Researcher: The surface this nanobody covers is a patch of helices and loops on a bacterial protein containing a methylated-DNA-[protein]-cysteine S-methyltransferase DNA binding domain.

The target sequence is: MVSYFSNNTSLENRALQIWQVLIGFSYDRKITTYGEIADILGYKGAGTMDRQLGHILHFCSQNKLPPLSVLVVNAETGLPGDGFDSIGDLHKSREKVFNYDWFNLMPPTPEQFAQSWSVAEENDFNI

The starting nanobody, numbered sequentially rather than by an antibody scheme, is: QVQLVESGGALVQPGGSLRLSCAASGFEDVVFRMRWYRQAPGKEREWVAGMNLFFGRISYEDSVKGRFTISRDDARNTVYLQMNSLKPEDTAVYYCNVQGIDKYWGQGTQVTVSS

In silico complex, binder last:
């Protein structure tokens, strides 16, 4: 029995859907935009993607994986989020993402993404 | 070398104001969260305020809402905590916490609110 993302639209399922695109872009060393991902996946509006990228970001952080979500940028700024200007070095973080063997990693399940999101909110007091 | 250096702690009277700073340096990886914690003598460290840098979200512990403001200076990698209407119960060592792949803590700065 096959399942479709169009029938499973929770944040954690969409996080898995986006994950699949991003690990392929990582292999190609490609920076992408919110709009491009939305076009590929058929999403309406890039704004609905922040929480899904947050699931990916928290999962990576909690498991000491490179921060896959930094491959996605705002087309106007060339930076993640609303002009994300981290204290750290974005270029070095992206190099760690690009050099990681994502295809050897078993993909996280939607339940694992949801758990990572819940832990992040609980441990970080709603952020 | 990653370093977090808090400053700005002082002795102030009730109703006074202080601005704490947390200067960050030596980070190679991106940072997603910047937070302030505090610890009063004999008590557990408690979260005060937090900022998610990726999504631009800010949150405060209930007892400081409306009195404290967290902010940052993009050009200088510095996080601030503006503390207004200070009360004796705000007396504590205040700690900066920064998180990306790993979590880092500063050494703390003492705030004392007393007549």
């Amino acid at each position: 029995m096959v399942s479709y993302f169009s029938n499973n639209t929770s944040l954690e399922n969409r996080a898995l859907q986006i994950w699949q695109v991003l690990i392929g872009f990582s292999y190609d060393r490609k920076i992408t935009t919110y709009g491009e991902i939305a076009d590929i996946l058929g999403y309406k509006g890039a704004g609905t993607m922040d929480r899904q990228l947050g699931h990916i970001l928290h999962f990576c952080s909690q498991n000491k994986l490179p921060p896959l979500s930094v491959l996605v940028v705002n087309a106007e700024t060339g930076l993640p989020g609303d002009g994300f200007d981290s204290i750290g070095d974005l270029h070095k973080s992206r190099e760690k993402v690009f050099n990681y063997d994502w295809f050897n990693l078993m993909p996280p399940t939607p339940e694992q993404f949801a758990q990572s999101w819940s832990v992040a909110e609980e441990n970080d007091f709603n952020i | 070398q990653v370093q977090l250096v808090e400053s700005g702690g002082a002795l102030v009277q009730p109703g006074g104001s202080l601005r704490l700073s947390c200067a960050a340096s030596g980070f190679e990886d991106v940072v997603f969260r910047m937070r302030w914690y505090r610890q009063a003598p004999g008590k557990e460290r408690e979260w005060v305020a937090g900022m998610n840098l990726f999504f631009g979200r800010i949150s405060y512990e209930d007892s400081v809402k409306g009195r404290f403001t967290i902010s940052r200076d993009d050009a200088r990698n510095t996080v601030y905590l503006q503390m207004n209407s200070l009360k004796p119960e705000d007396t504590a060592v205040y700690y900066c916490n920064v998180q990306g792949i790993d979590k880092y803590w500063g050494q703390g700065t003492q705030v004392t609110v007393s007549s």

Modeller: Every structure and binding effect here is a computational prediction, not a measurement. Each candidate is built on and compared with the working design, the best so far.

Researcher: Do phenylalanine 27 to leucine and phenylalanine 55 to valine give better affinity?

Modeller: No, predicted affinity is poorer. Phe27 in CDR1 originally rests against target Ile87, and Phe55 in CDR2 against target Asp50 and Gly54. Both replacements offer less nonpolar surface, but without a reliable pose the cause is uncertain.

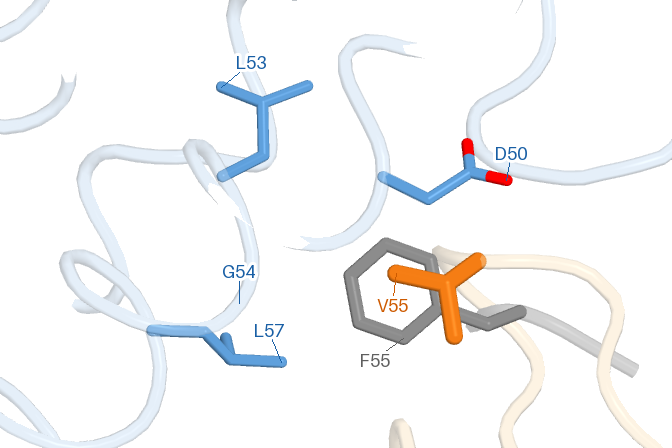
Phenylalanine 55 to valine, old side chain gray and new orange, with target Asp50, Gly54 and Leu57 in blue. Here and below, any dashes link polar atoms that lie close in one sampled model; only those that persist from model to model count as bonds in the text.

Researcher: Does it bind better with phenylalanine 27 to histidine and phenylalanine 55 to histidine?

Modeller: No, it is predicted to bind worse. Histidine keeps a ring but is more polar, which may suit those same contacts less well. The new contacts cannot be placed confidently.

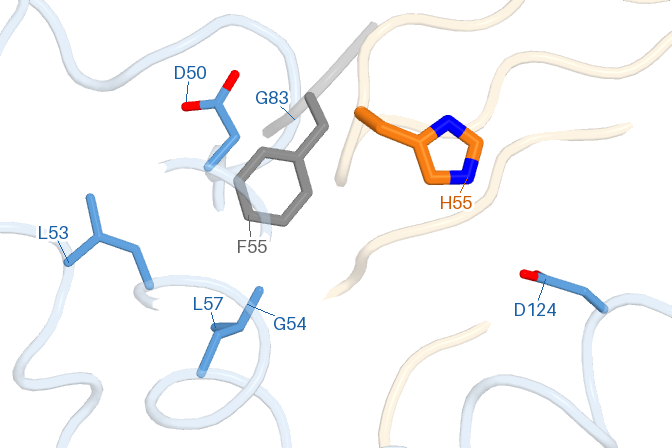
Phenylalanine 55 to histidine, with target Asp50, Gly54 and Leu57.

Researcher: Do arginine 33 to alanine and phenylalanine 54 to arginine strengthen its hold?

Modeller: No, modelled binding stays roughly where it is. In CDR1, Ala33 gives up a salt bridge to target Asp124 and hydrogen bonds to His58 and Ile127. In CDR2, Arg54 loses the ring's contact with target Leu57 and Val70 but bonds to the backbone of Ser69 and Val72. Binder Arg57 also pairs with target Asp50, so gains may offset losses.

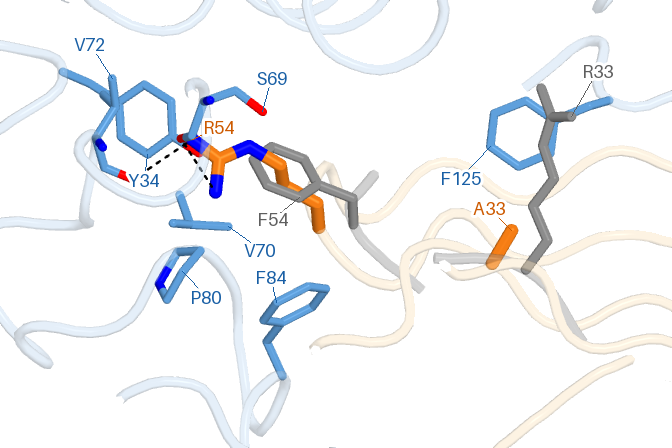
Arginine 33 to alanine and phenylalanine 54 to arginine, with target Ser69, Val72 and Phe84.

Researcher: Do phenylalanine 27 to histidine and serine 59 to alanine bring about stronger binding?

Modeller: No, predicted binding weakens, and no dependable pose emerges. Ser59 in CDR2 only grazes target Phe125 and Ile127 beforehand. Another setback on replacing Phe27 suggests its contact with target Ile87 matters, though that replacement never comes alone.

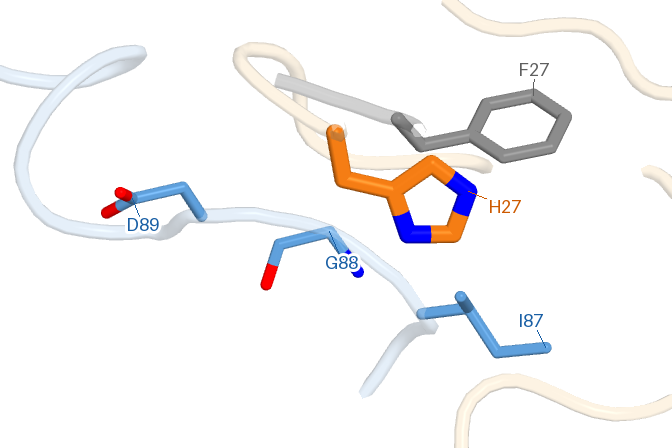
Phenylalanine 27 to histidine, with target Ile87, Gly88 and Asp89.

Researcher: Do glycine 50 to alanine and phenylalanine 54 to valine leave binding unchanged?

Modeller: No, computed binding goes down. In CDR2, Gly50 merely brushes target Ile127, whereas Phe54 nestles among target Leu57, Val70, Pro80 and Phe84. Valine may be too short for that pocket, but the pose is too uncertain to tell.

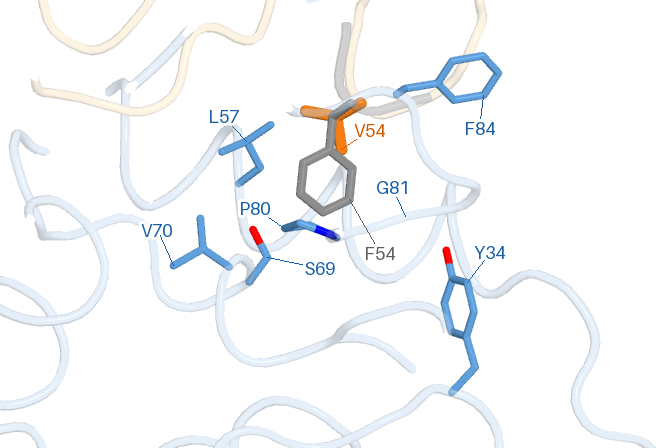
Phenylalanine 54 to valine, with target Leu57, Val70, Pro80 and Phe84.

Researcher: Consider valine 31 to glycine with arginine 57 to isoleucine. Do they raise, lower or preserve binding?

Modeller: They lower predicted binding, leaving no trustworthy pose. Val31 touches target Ile87 and bonds through its backbone to target Ser86, while Arg57 in CDR2 hardly reaches target Ile127. Glycine could remove packing and loosen CDR1.

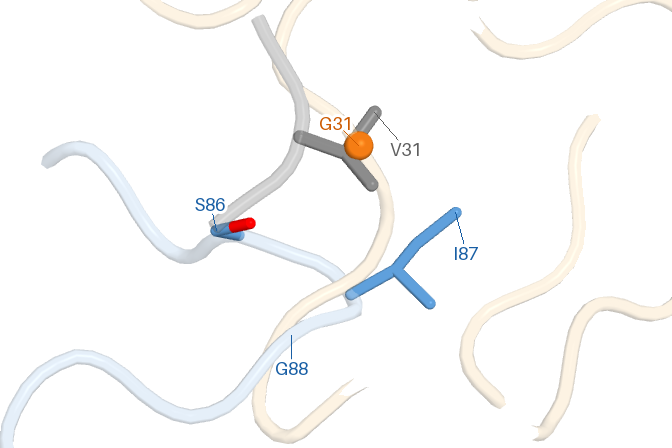
Valine 31 to glycine, laid onto the earlier pose, with target Ser86 and Ile87.

Researcher: Do aspartate 29 to glutamate and phenylalanine 55 to valine give better affinity?

Modeller: Yes, predicted affinity improves, and both enter the working design. In CDR1, Glu29 loses aspartate's salt bridge to target Lys96, while Val55 leaves target Asp50 and Gly54 for Trp117. Elsewhere, binder Phe32 gains target His58, and binder Tyr37 gains target Ile127. These contacts don't clearly explain the gain, and Val55 also appears in a losing candidate.

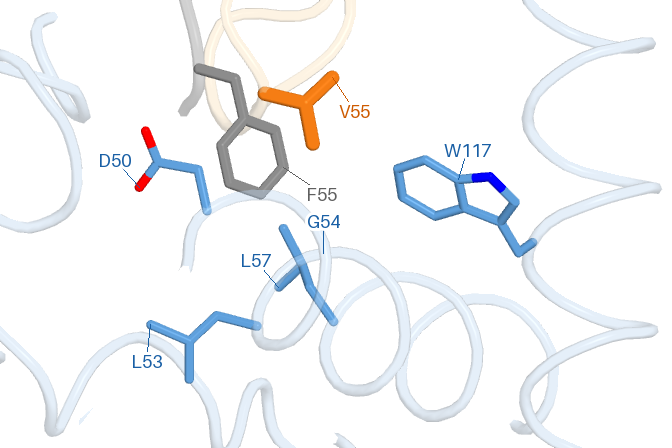
Phenylalanine 55 to valine, with target Asp50, Gly54 and Trp117.

Researcher: Does it bind better with arginine 33 to phenylalanine and asparagine 52 to phenylalanine?

Modeller: No, the prediction is about the same, so neither is kept. Phe33 trades the salt bridge with target Asp124 for contact with His58. Phe52 in CDR2 trades a hydrogen bond to target His58 for contact with Gly54 and Leu57. New packing plausibly balances lost polar bonds.

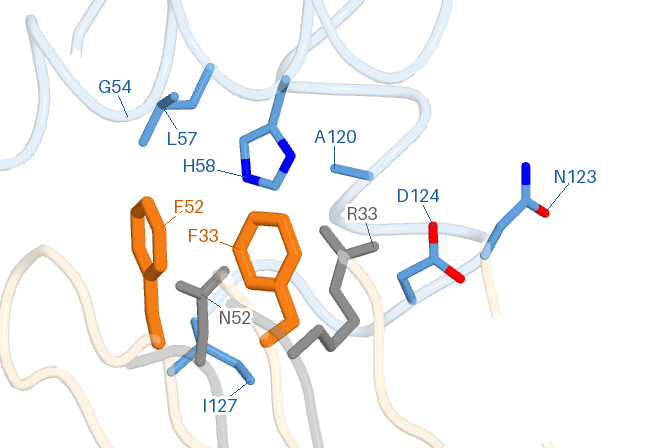
Arginine 33 and asparagine 52 to phenylalanine, with target Leu57, His58 and Asp124.

Researcher: Do arginine 33 to phenylalanine and lysine 103 to glutamate strengthen its hold?

Modeller: Yes, modelled binding strengthens, and both carry forward. Phe33 again exchanges target Asp124 for His58. In CDR3, Lys103 skims target Ile127, whereas Glu103 has no stable partner. The pose shifts, pairing binder Glu29 with target Lys96 and binder Phe32 with target Pro67, so the benefit may be indirect.

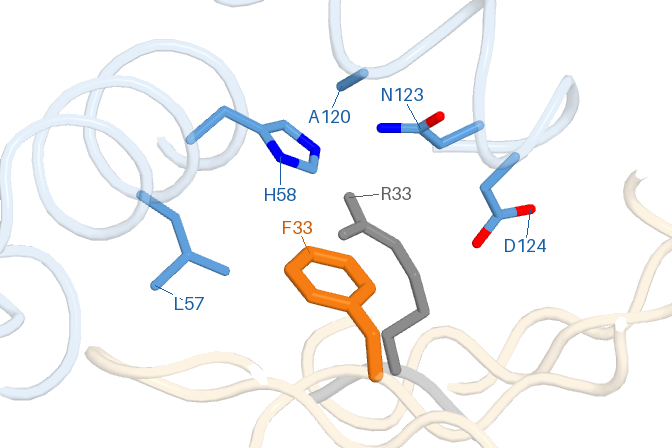
Arginine 33 to phenylalanine, with target His58 and Asp124.

Researcher: Do asparagine 52 to phenylalanine and glycine 56 to lysine bring about stronger binding?

Modeller: Yes, stronger binding is predicted, and both join the working design. Asn52 scarcely meets the target's tail, whereas Phe52 lies against target Leu57 and His58. Lys56 hydrogen-bonds to the backbone of target Asp82, where glycine has no steady contact. Either CDR2 replacement could help, since neither sacrifices a firm interaction.

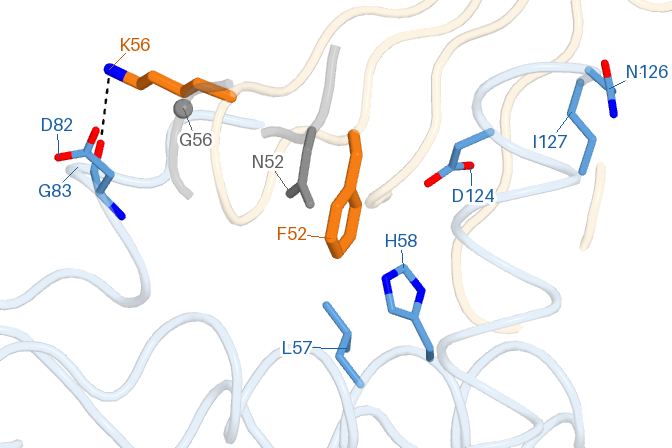
Asparagine 52 to phenylalanine and glycine 56 to lysine, with target Leu57, His58 and Asp82.

Researcher: Do valine 31 to serine and arginine 35 to tryptophan leave binding unchanged?

Modeller: No, computed binding falls sharply, with no credible pose. Serine may forfeit Val31's nonpolar contact with target Ile87. Arg35, also in CDR1, has no steady target contact to lose, but bulky tryptophan could crowd its surroundings.

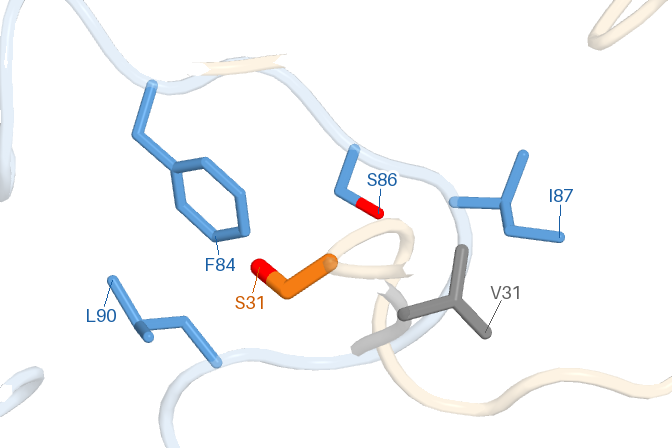
Valine 31 to serine, laid onto the earlier pose, with target Ser86 and Ile87.

Researcher: Consider valine 30 to asparagine with phenylalanine 33 to leucine. Does binding rise, fall or hold?

Modeller: It falls steeply in the prediction. Val30 in CDR1 sits against target Phe84, Asp89 and Leu90, a largely greasy spot that may disfavor an amide. Leu33 lacks the ring that meets target His58. With the pose unresolved, either could be responsible.

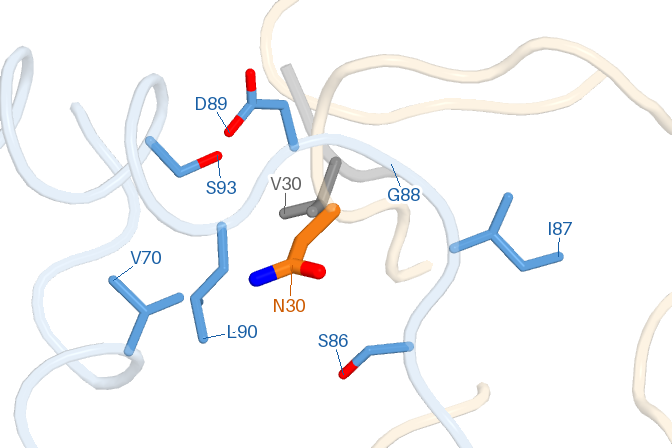
Valine 30 to asparagine, with target Asp89, Leu90 and Ser93.

Researcher: Do phenylalanine 54 to tyrosine and valine 55 to phenylalanine give better affinity?

Modeller: Yes, predicted affinity is better, and both are kept. Tyr54 retains ring contacts with target Leu57, Pro80 and Gly81 and adds a hydrogen bond to Ser69's backbone. Val55 touches only target Asp50, while the restored Phe55 also reaches target Gly54, Gly81 and Ile127. The polar bond and broader packing may both contribute.

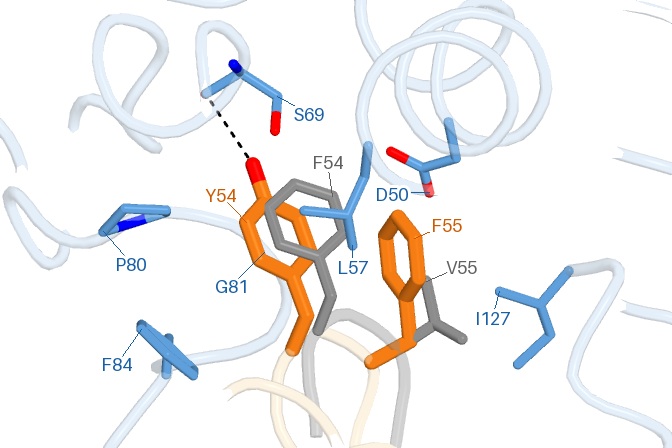
Phenylalanine 54 to tyrosine and valine 55 to phenylalanine, with target Asp50, Ser69 and Pro80.

Researcher: Does it bind better with phenylalanine 32 to tyrosine and serine 59 to arginine?

Modeller: No, it is expected to bind worse. In CDR1, Tyr32 keeps target Leu57 and Pro67 and gains Ser61, but loses Val70 and Phe84, suggesting that a hydroxyl fits this nonpolar recess poorly. Arg59 turns serine's hydrogen bond with target Asp124 into a salt bridge, and its own effect is unknown.

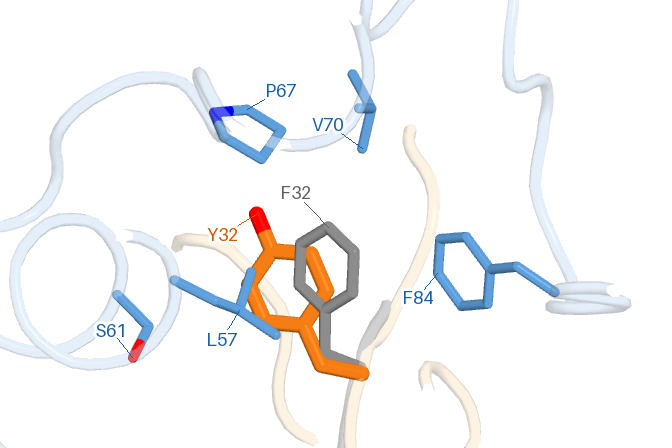
Phenylalanine 32 to tyrosine, with target Leu57, Pro67, Val70 and Phe84.

Researcher: Do tyrosine 54 to phenylalanine and glycine 100 to leucine strengthen its hold?

Modeller: No, modelled binding gets much weaker. Phe54 stays in the pocket but loses the hydrogen bond to target Ser69. Leu100, like glycine, only brushes target Ser61. It might strain CDR3, but the contacts alone don't explain so large a drop.

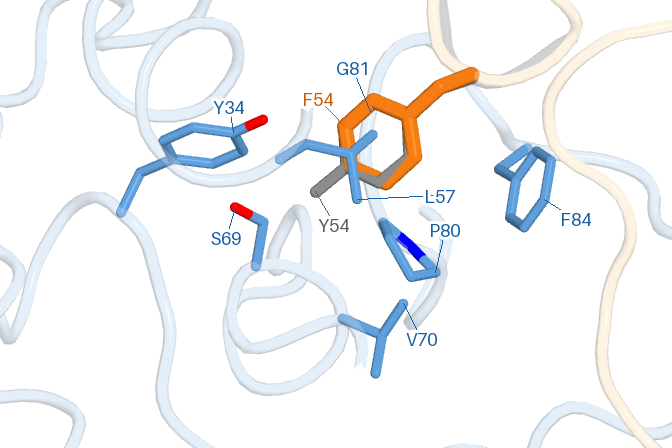
Tyrosine 54 to phenylalanine, with target Ser69, Pro80 and Phe84.

Researcher: Do phenylalanine 33 to tyrosine and aspartate 102 to proline bring about stronger binding?

Modeller: No, predicted binding weakens greatly. Tyr33 keeps target His58 and Phe125 and even hydrogen-bonds to His58, although binder Ser59 loses its bond to target Asp124. Pro102 drops a faint contact with target Lys64. Proline may distort CDR3, but the contacts leave the cause open.

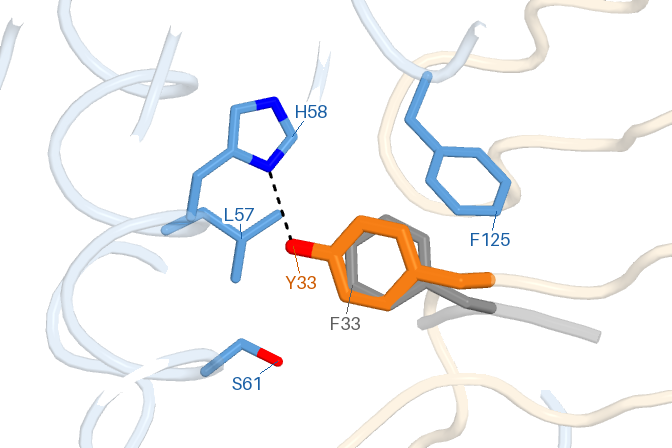
Phenylalanine 33 to tyrosine, with target His58, Ser61 and Phe125.

Researcher: Which design is best overall?

Modeller: The working design carrying Glu29, Phe33, Phe52, Tyr54, Lys56 and Glu103, with Phe55 restored. Its interface is confidently modelled, and its predicted binding is far better than at the start.

Its sequence is: QVQLVESGGALVQPGGSLRLSCAASGFEEVVFFMRWYRQAPGKEREWVAGMFLYFKRISYEDSVKGRFTISRDDARNTVYLQMNSLKPEDTAVYYCNVQGIDEYWGQGTQVTVSS

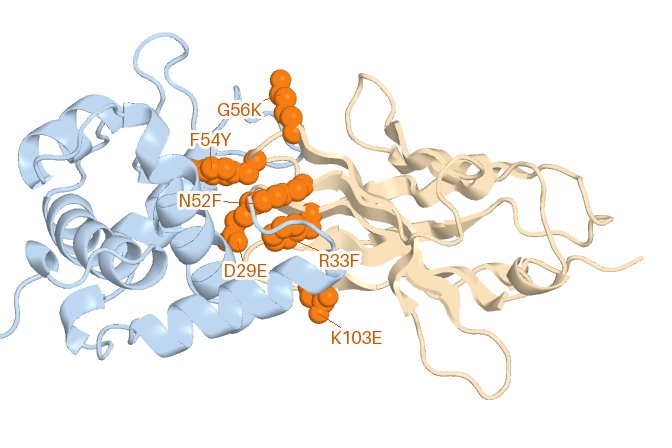
The final complex, target pale blue and binder pale orange, with side chains that differ from the start as orange spheres.

Researcher: What does this target want from a binder?

Modeller: The predictions favor nonpolar packing from CDR1 and CDR2. Binder Phe27 and Val31 cover target Ile87, binder Val30 and Phe32 meet target Phe84, and binder Phe33 and Phe52 set rings against target His58. Binder Tyr54 combines packing with a bond to target Ser69, beside a broadly contacting Phe55. Polar contacts complete the interface, with binder Glu29 reaching target Lys96 and binder Lys56 reaching target Asp82.

Since replacements come in pairs, the cautions are inferences. The predictions discourage smaller or more polar side chains at binder positions 27, 30 and 31, a hydroxyl at 32, valine at 54, and leucine at 100 or proline at 102 in CDR3.